The target is Switching B cell complex subunit SWAP70b from Euteleostomi, and the sequence used may represent a single domain of the protein. The binding site is largely helical, with a hydrophobic surface bordered by loops and acidic side chains.

Target sequence: MTLRDELLKSIWHAFTALDVDKSGKVSKSQLKVLSHNLCTVLGIPHDPVALEEHFKDDDEGPVSNQGYMPYLNKFILDKARDNFDRQEFNKMCWTLCSRKNLDQKQLFISNDDAFKIWCIFNFLSEDRYPLTIVTEEIEYFLRKLTEAMGGSWVEERFEDLKLQLNSKQQCLSVWELIPLVGSGHFSKGMDQTTLSMGISEVYQELILDVLKQVGILVLTS

Starting design, a 65-residue minibinder: GSKPPFTPEERERLEKIMQKIIKTKKVDSPTGLAREIRRVLRKNPGVNKSSLIELAVEAFLEYNQ

The two are predicted to dock like this:
Amino acid sequence: MTLRDELLKSIWHAFTALDVDKSGKVSKSQLKVLSHNLCTVLGIPHDPVALEEHFKDDDEGPVSNQGYMPYLNKFILDKARDNFDRQEFNKMCWTLCSRKNLDQKQLFISNDDAFKIWCIFNFLSEDRYPLTIVTEEIEYFLRKLTEAMGGSWVEERFEDLKLQLNSKQQCLSVWELIPLVGSGHFSKGMDQTTLSMGISEVYQELILDVLKQVGILVLTS
Amino acid sequence: GSKPPFTPEERERLEKIMQKIIKTKKVDSPTGLAREIRRVLRKNPGVNKSSLIELAVEAFLEYNQ
Repeated sequence: MTLRDELLKSIWHAFTALDVDKSGKVSKSQLKVLSHNLCTVLGIPHDPVALEEHFKDDDEGPVSNQGYMPYLNKFILDKARDNFDRQEFNKMCWTLCSRKNLDQKQLFISNDDAFKIWCIFNFLSEDRYPLTIVTEEIEYFLRKLTEAMGGSWVEERFEDLKLQLNSKQQCLSVWELIPLVGSGHFSKGMDQTTLSMGISEVYQELILDVLKQVGILVLTS
Repeated sequence: GSKPPFTPEERERLEKIMQKIIKTKKVDSPTGLAREIRRVLRKNPGVNKSSLIELAVEAFLEYNQ
């Protein structure tokens, strides 16, 4: 996975959340706001003239992902360097997508815990769009989470999940993964604090520990 | 760590694995490297994680210099 592929995953969640009517298209004005916010969190000089010129031909209608990609590539992704705050970038994208897609009142976990699951999803998901996590990676995550909570793996619970997944594609969107974990149903017998600590430990182990070690070794070399 | 350092043979094997993965998948970010380290650890559960990370970062820096 390249830096470009990493950034695209979080940007894709934000773009699709702006597609409120699910037409596959987003308004030009919303894309200006998204593009401005991306430039800010990535530390890229804003070029609002380039955005206006890209969509100038009086197309006030919605813009497809394919229509946005040439602008995103040239003015954002090609200029991005690994010198930005990943948490700030990911939190910006998360705020946009979670407000539209997350029913917080049905979750056993905090918004911050849901954010960590979303980051883990982006890390484990296929590099194809729409983004999904496949059964093998779902099992891997759930086994890591069970270990982090100090529990024992219950094969029957996972086999029941697999039966529910078998209807079509044996994969989940992020908006299916978060409630799978965040409802507490898979972690029966564990309190909210134990689940939250387990999510944080998996997030630390899979993502932050390696990023920290890489960052230290790069800086000292 | 509680796990021993790599033997010379184990180090050479894992070094070649990491070099091949980084080149083949064009790994150019710490997050991408982390993802590949996880896959190697999953296939090799007895491997010392810290030692693999050091070896993988050396290969990453060599490829991306």

Initially, helix 2 of the binder lies across target F123, V210 and V214, the preceding loop meets the target's N-terminus, and helix 3 follows the target helix running from E205 to L217. All structures and outcomes described here are computed predictions rather than measurements, and real binding may differ.

## Round 1: R35->E

The mutation R35->E, in binder helix 2, is predicted to be severely damaging. The arginine rests against target M1 and F123, hydrogen-bonds to the backbone of F123 and S125, and forms a salt bridge with D127, although it also lies near the positive K9. With glutamate, the binder cannot be placed reliably on the target. A likely cause is that attraction to target D127 turns into repulsion. The starting design remains the running best.

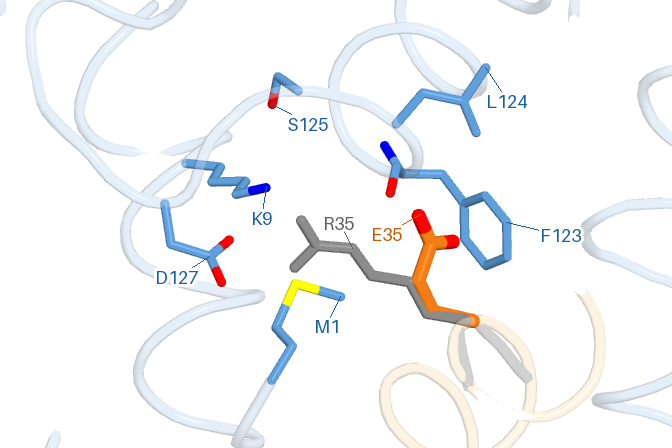
R35->E laid onto the earlier pose, with the old side chain in gray, the new one in orange, and target residues including K9, F123 and D127 in blue. Each close-up shows one of several predicted models, with close polar atoms joined by dashes; only those that persist from model to model count as bonds in the text.

## Round 2: F6->L

F6->L, in the binder's N-terminal loop, is predicted to improve binding. Neither side chain makes a persistent contact with the target. Elsewhere, binder L33 gains contact with target V210 and binder K49 pairs with target E205, while binder T31 loses its hydrogen bond to target R86. The benefit may be indirect, as no local contact explains it. The variant becomes the running best.

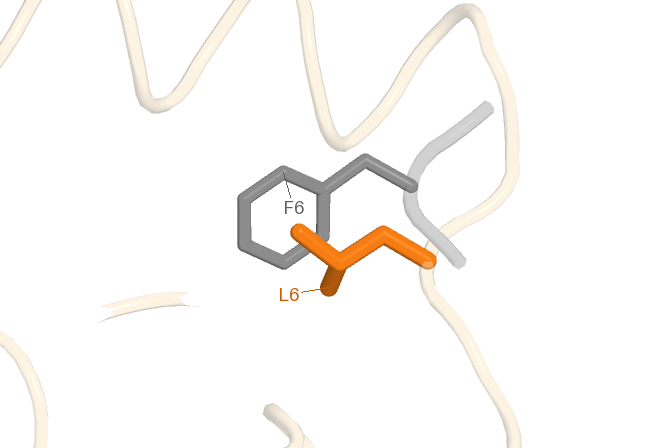
F6->L, with no target residue near enough to be drawn.

## Round 3: D28->F

For D28->F, in the loop before binder helix 2, the predicted effect is strongly negative. The aspartate sits against target T2 and hydrogen-bonds to the backbone of target L3, whereas the variant has no dependable bound arrangement. Phenylalanine is bulkier and its side chain cannot accept that bond, which suggests that a small polar residue helps seat this loop. D28 is retained.

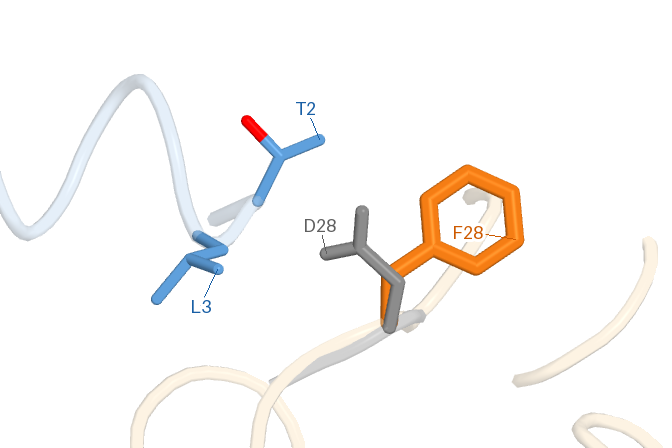
D28->F superposed on the earlier pose, beside target T2 and L3.

## Round 4: R38->L

R38->L, in binder helix 2, is predicted to be tolerated, with no clear change. Arginine touches target L124 and Y140 and forms a salt bridge with E137, while leucine settles against target F123, L206 and V210. Hydrophobic contact plausibly compensates for the lost ion pair. The mutation is not carried forward.

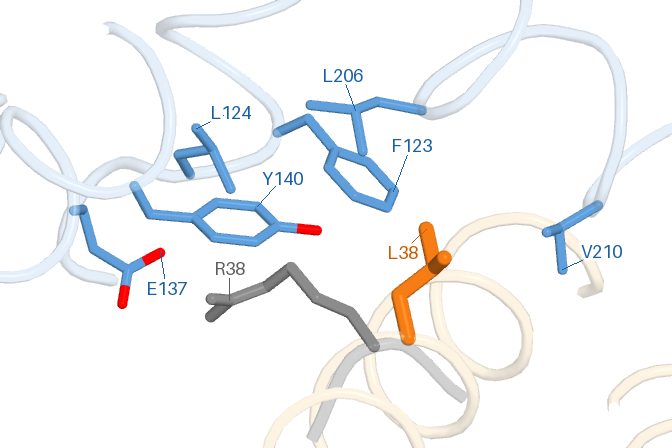
R38->L among target F123, L124, E137, Y140, L206 and V210.

## Round 5: K49->H

With K49->H in binder helix 3, the design scores far below the running best. Lysine forms salt bridges with target E205 and D209 and a hydrogen bond to the E205 backbone, but histidine holds no lasting contact. Being shorter and mostly uncharged, it probably cannot engage this acidic patch. Binder P30 also loses contact with target L211 and V214, suggesting a wider shift. The lysine stays.

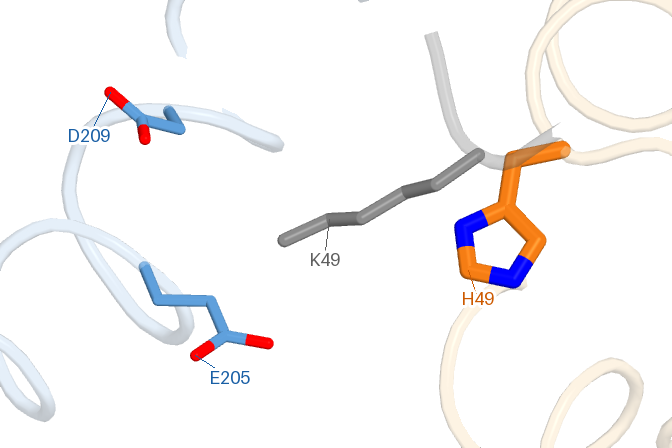
K49->H beside target E205 and D209.

## Round 6: R35->V

R35->V, in binder helix 2, is predicted to impair binding. Valine preserves the contacts with target M1 and F123, but gives up the D127 salt bridge and the hydrogen bond to the F123 backbone. Nonpolar contact alone appears insufficient here, even with the like charge near target K9 removed. The running best is unchanged.

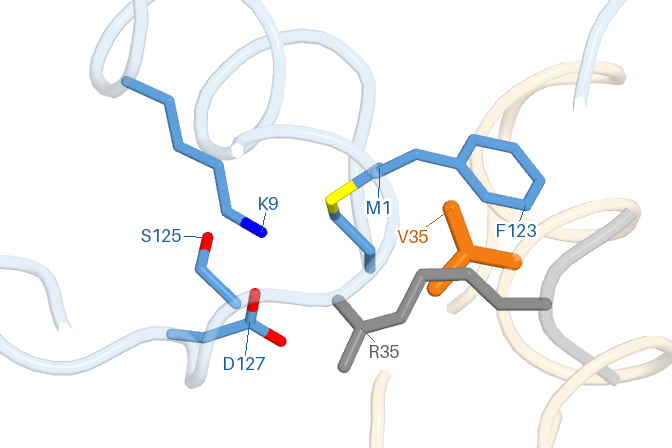
R35->V with target M1, K9, F123, S125 and D127.

## Round 7: P30->L

P30->L, at the start of binder helix 2, is predicted to be advantageous. Proline contacts target L211 and V214. Leucine keeps the V214 contact, reaches target V218, and hydrogen-bonds through its own backbone to target D82. Proline lacks an amide hydrogen, so freeing the backbone to donate this bond may account for the gain.

Nearby, binder T31 regains its bond to target R86, and binder L33 moves from target V210 to V214. The mutation joins F6->L in the running best.

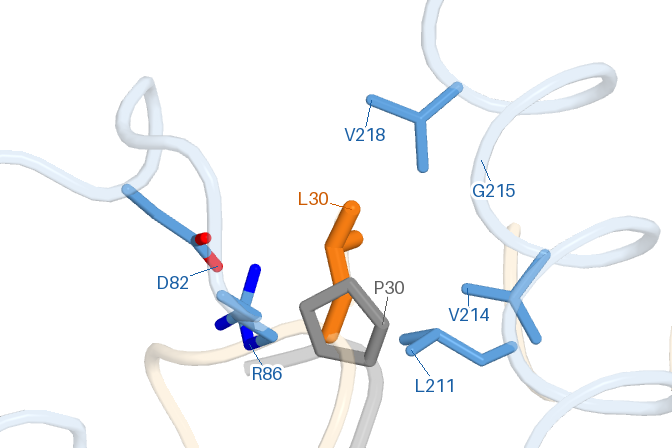
P30->L with target residues including D82, L211, V214 and V218.

## Round 8: R38->F

The predicted effect of R38->F, in binder helix 2, is neutral. In the current running best, the arginine lies against target F123 and V210 and pairs with E205, close to the like charge of target K144. Phenylalanine contacts target F123, E205, L206 and V210. As with leucine, exchanging charge for hydrophobic surface seems an even trade, and the mutation is not adopted.

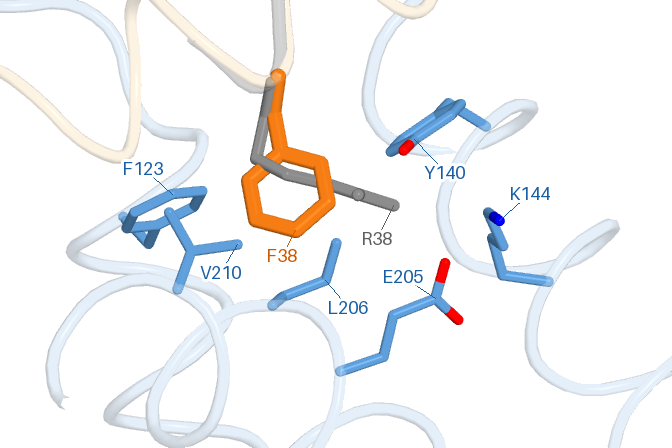
R38->F among target F123, Y140, K144, E205, L206 and V210.

## Round 9: A34->L

A34->L, in binder helix 2, is predicted to impair binding substantially. Alanine touches target V210, and leucine additionally reaches target F123 and L211. However, binder L30, L33 and I37 lose their respective contacts with target V218, V214 and V210. The larger side chain probably acts as a wedge, lifting its neighbors off the target helix. Alanine is kept.

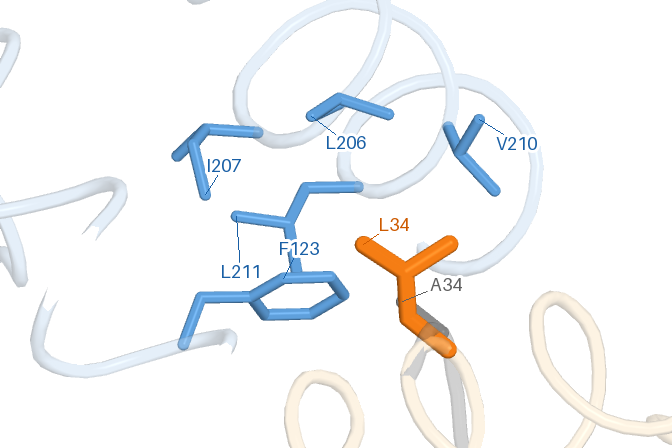
A34->L facing target F123, L206, I207, V210 and L211.

## Round 10: R35->D

The variant with R35->D in binder helix 2 scores far below the running best and is discarded. Aspartate still touches target M1 and F123, but the salt bridge with target D127 is gone. Both acidic replacements carry large penalties and the neutral valine a more moderate one, consistent with D127 favoring a positive partner and repelling a negative one.

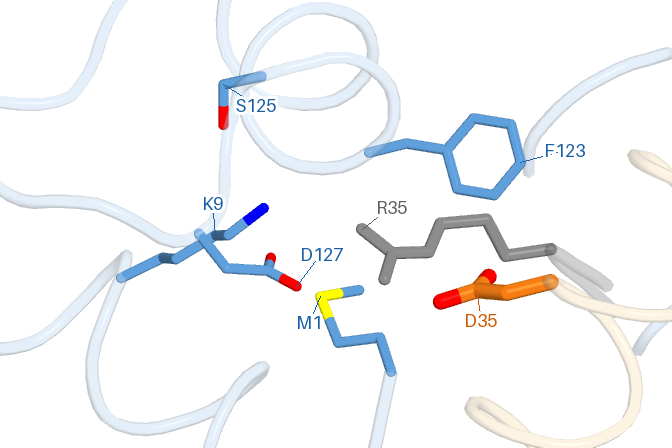
R35->D with target M1, K9, F123, S125 and D127.

## Round 11: L33->F

L33->F, in binder helix 2, is predicted to be highly damaging. Either side chain contacts target V214, but in the variant binder L30 parts from target V218 and binder R38 from target V210. The rigid ring finds no new partner and may disturb the fit around it. Leucine remains in the running best.

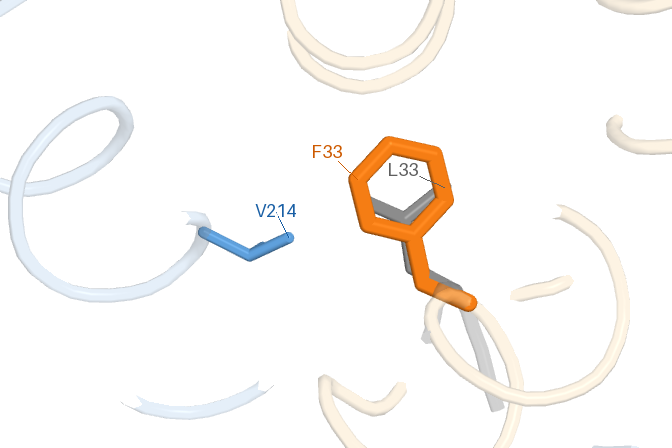
L33->F next to target V214.

## Round 12: E54->D

With E54->D in binder helix 3, the design scores about level with the running best. Glutamate and aspartate each only graze target L217, so shortening this peripheral side chain while keeping its charge presumably alters little. The mutation is not kept.

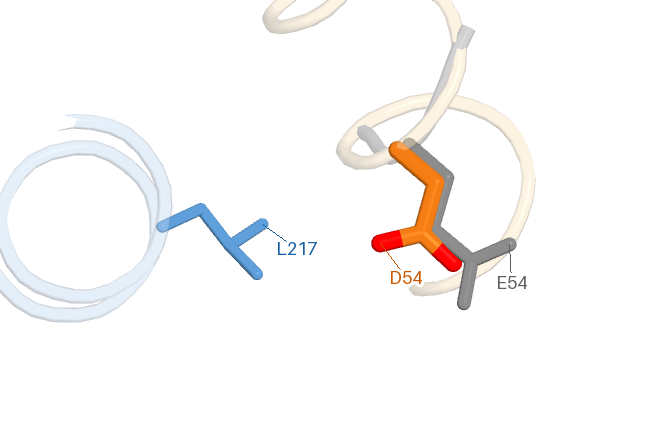
E54->D near target L217.

## Round 13: L30->T

L30->T, at the start of binder helix 2, is predicted to be tolerated without clear gain. Threonine keeps the backbone bond to target D82 and the contact with target V214. It loses target V218 but adds a side-chain hydrogen bond to D82. That such different residues fare alike supports the idea that their shared backbone bond matters. Leucine is retained.

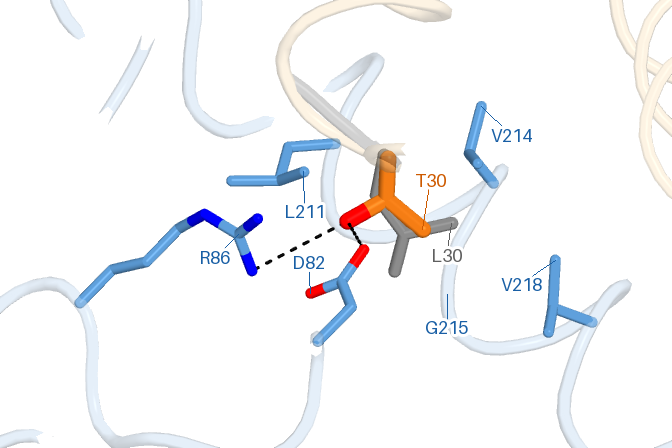
L30->T with target residues including D82, R86, V214 and V218.

## Round 14: R38->N

For R38->N, in binder helix 2, the predicted effect is positive. Asparagine stays against target F123 and hydrogen-bonds to target Y140, giving up arginine's contact with target V210 and salt bridge with E205. Binder A34 also regains contact with target F123.

The like charge near target K144 disappears, but phenylalanine removes it too without benefit. The compact amide and its bond to Y140 are therefore the likelier explanation. This variant becomes the running best.

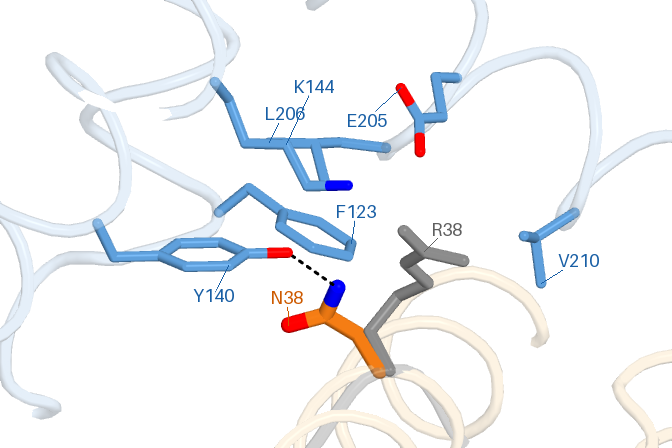
R38->N among target F123, Y140, K144, E205, L206 and V210.

## Round 15: L33->F

L33->F, now in a binder helix 2 that carries N38, is predicted to impair binding. Contact with target V214 persists, but binder L30 no longer rests against target D82 or V218, and binder F60 also loses V218. The penalty is milder than in round 11, though the repeated loss at V218 again suggests that the ring unsettles its neighbors. The mutation is rejected.

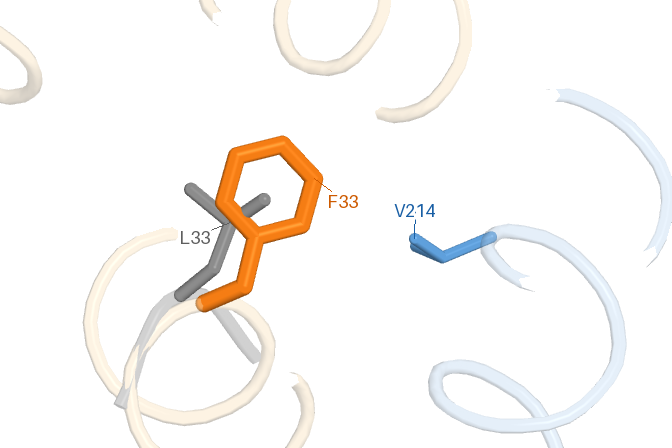
L33->F beside target V214.

## Final design

The best design overall combines F6->L, P30->L and R38->N. It scores far above the starting design, and its interface is predicted with confidence.

Final sequence: GSKPPLTPEERERLEKIMQKIIKTKKVDSLTGLAREINRVLRKNPGVNKSSLIELAVEAFLEYNQ

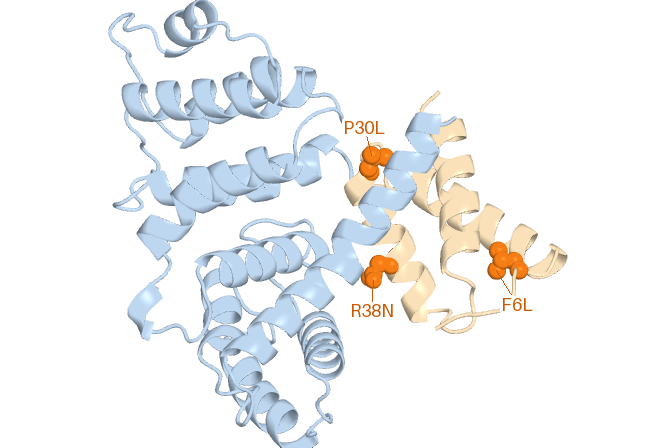
The final complex, with the target in pale blue, the binder in pale orange, and side chains that differ from the start as orange spheres.

## What the predictions favor

Binder helix 2 carries most of the modelled interface. The predictions favor arginine at position 35, opposite target D127, and a close hydrophobic fit of binder L33, A34 and I37 over target V214, F123 and V210. Position 30 suits leucine or threonine, whose backbone can bond to target D82. Position 38 accepts charged or hydrophobic side chains but does best with asparagine directed at target Y140.

Around this helix, binder D28, S29 and T31 supply hydrogen bonds near the target's N-terminus, while the hydrophobic V57, F60 and L61 of helix 3 cover target V214, L217 and V218. Of these binder residues, only D28 is tested by mutation. Lysine is strongly preferred to histidine at binder position 49, near target E205 and D209, although it is not among the final design's persistent contacts. Leucine is favored at binder position 6 for reasons the contacts leave open.

The predictions argue against removing or reversing the positive charge at binder position 35, placing proline at 30, replacing the aspartate at 28 with an aromatic ring, or adding bulk at 33 and 34.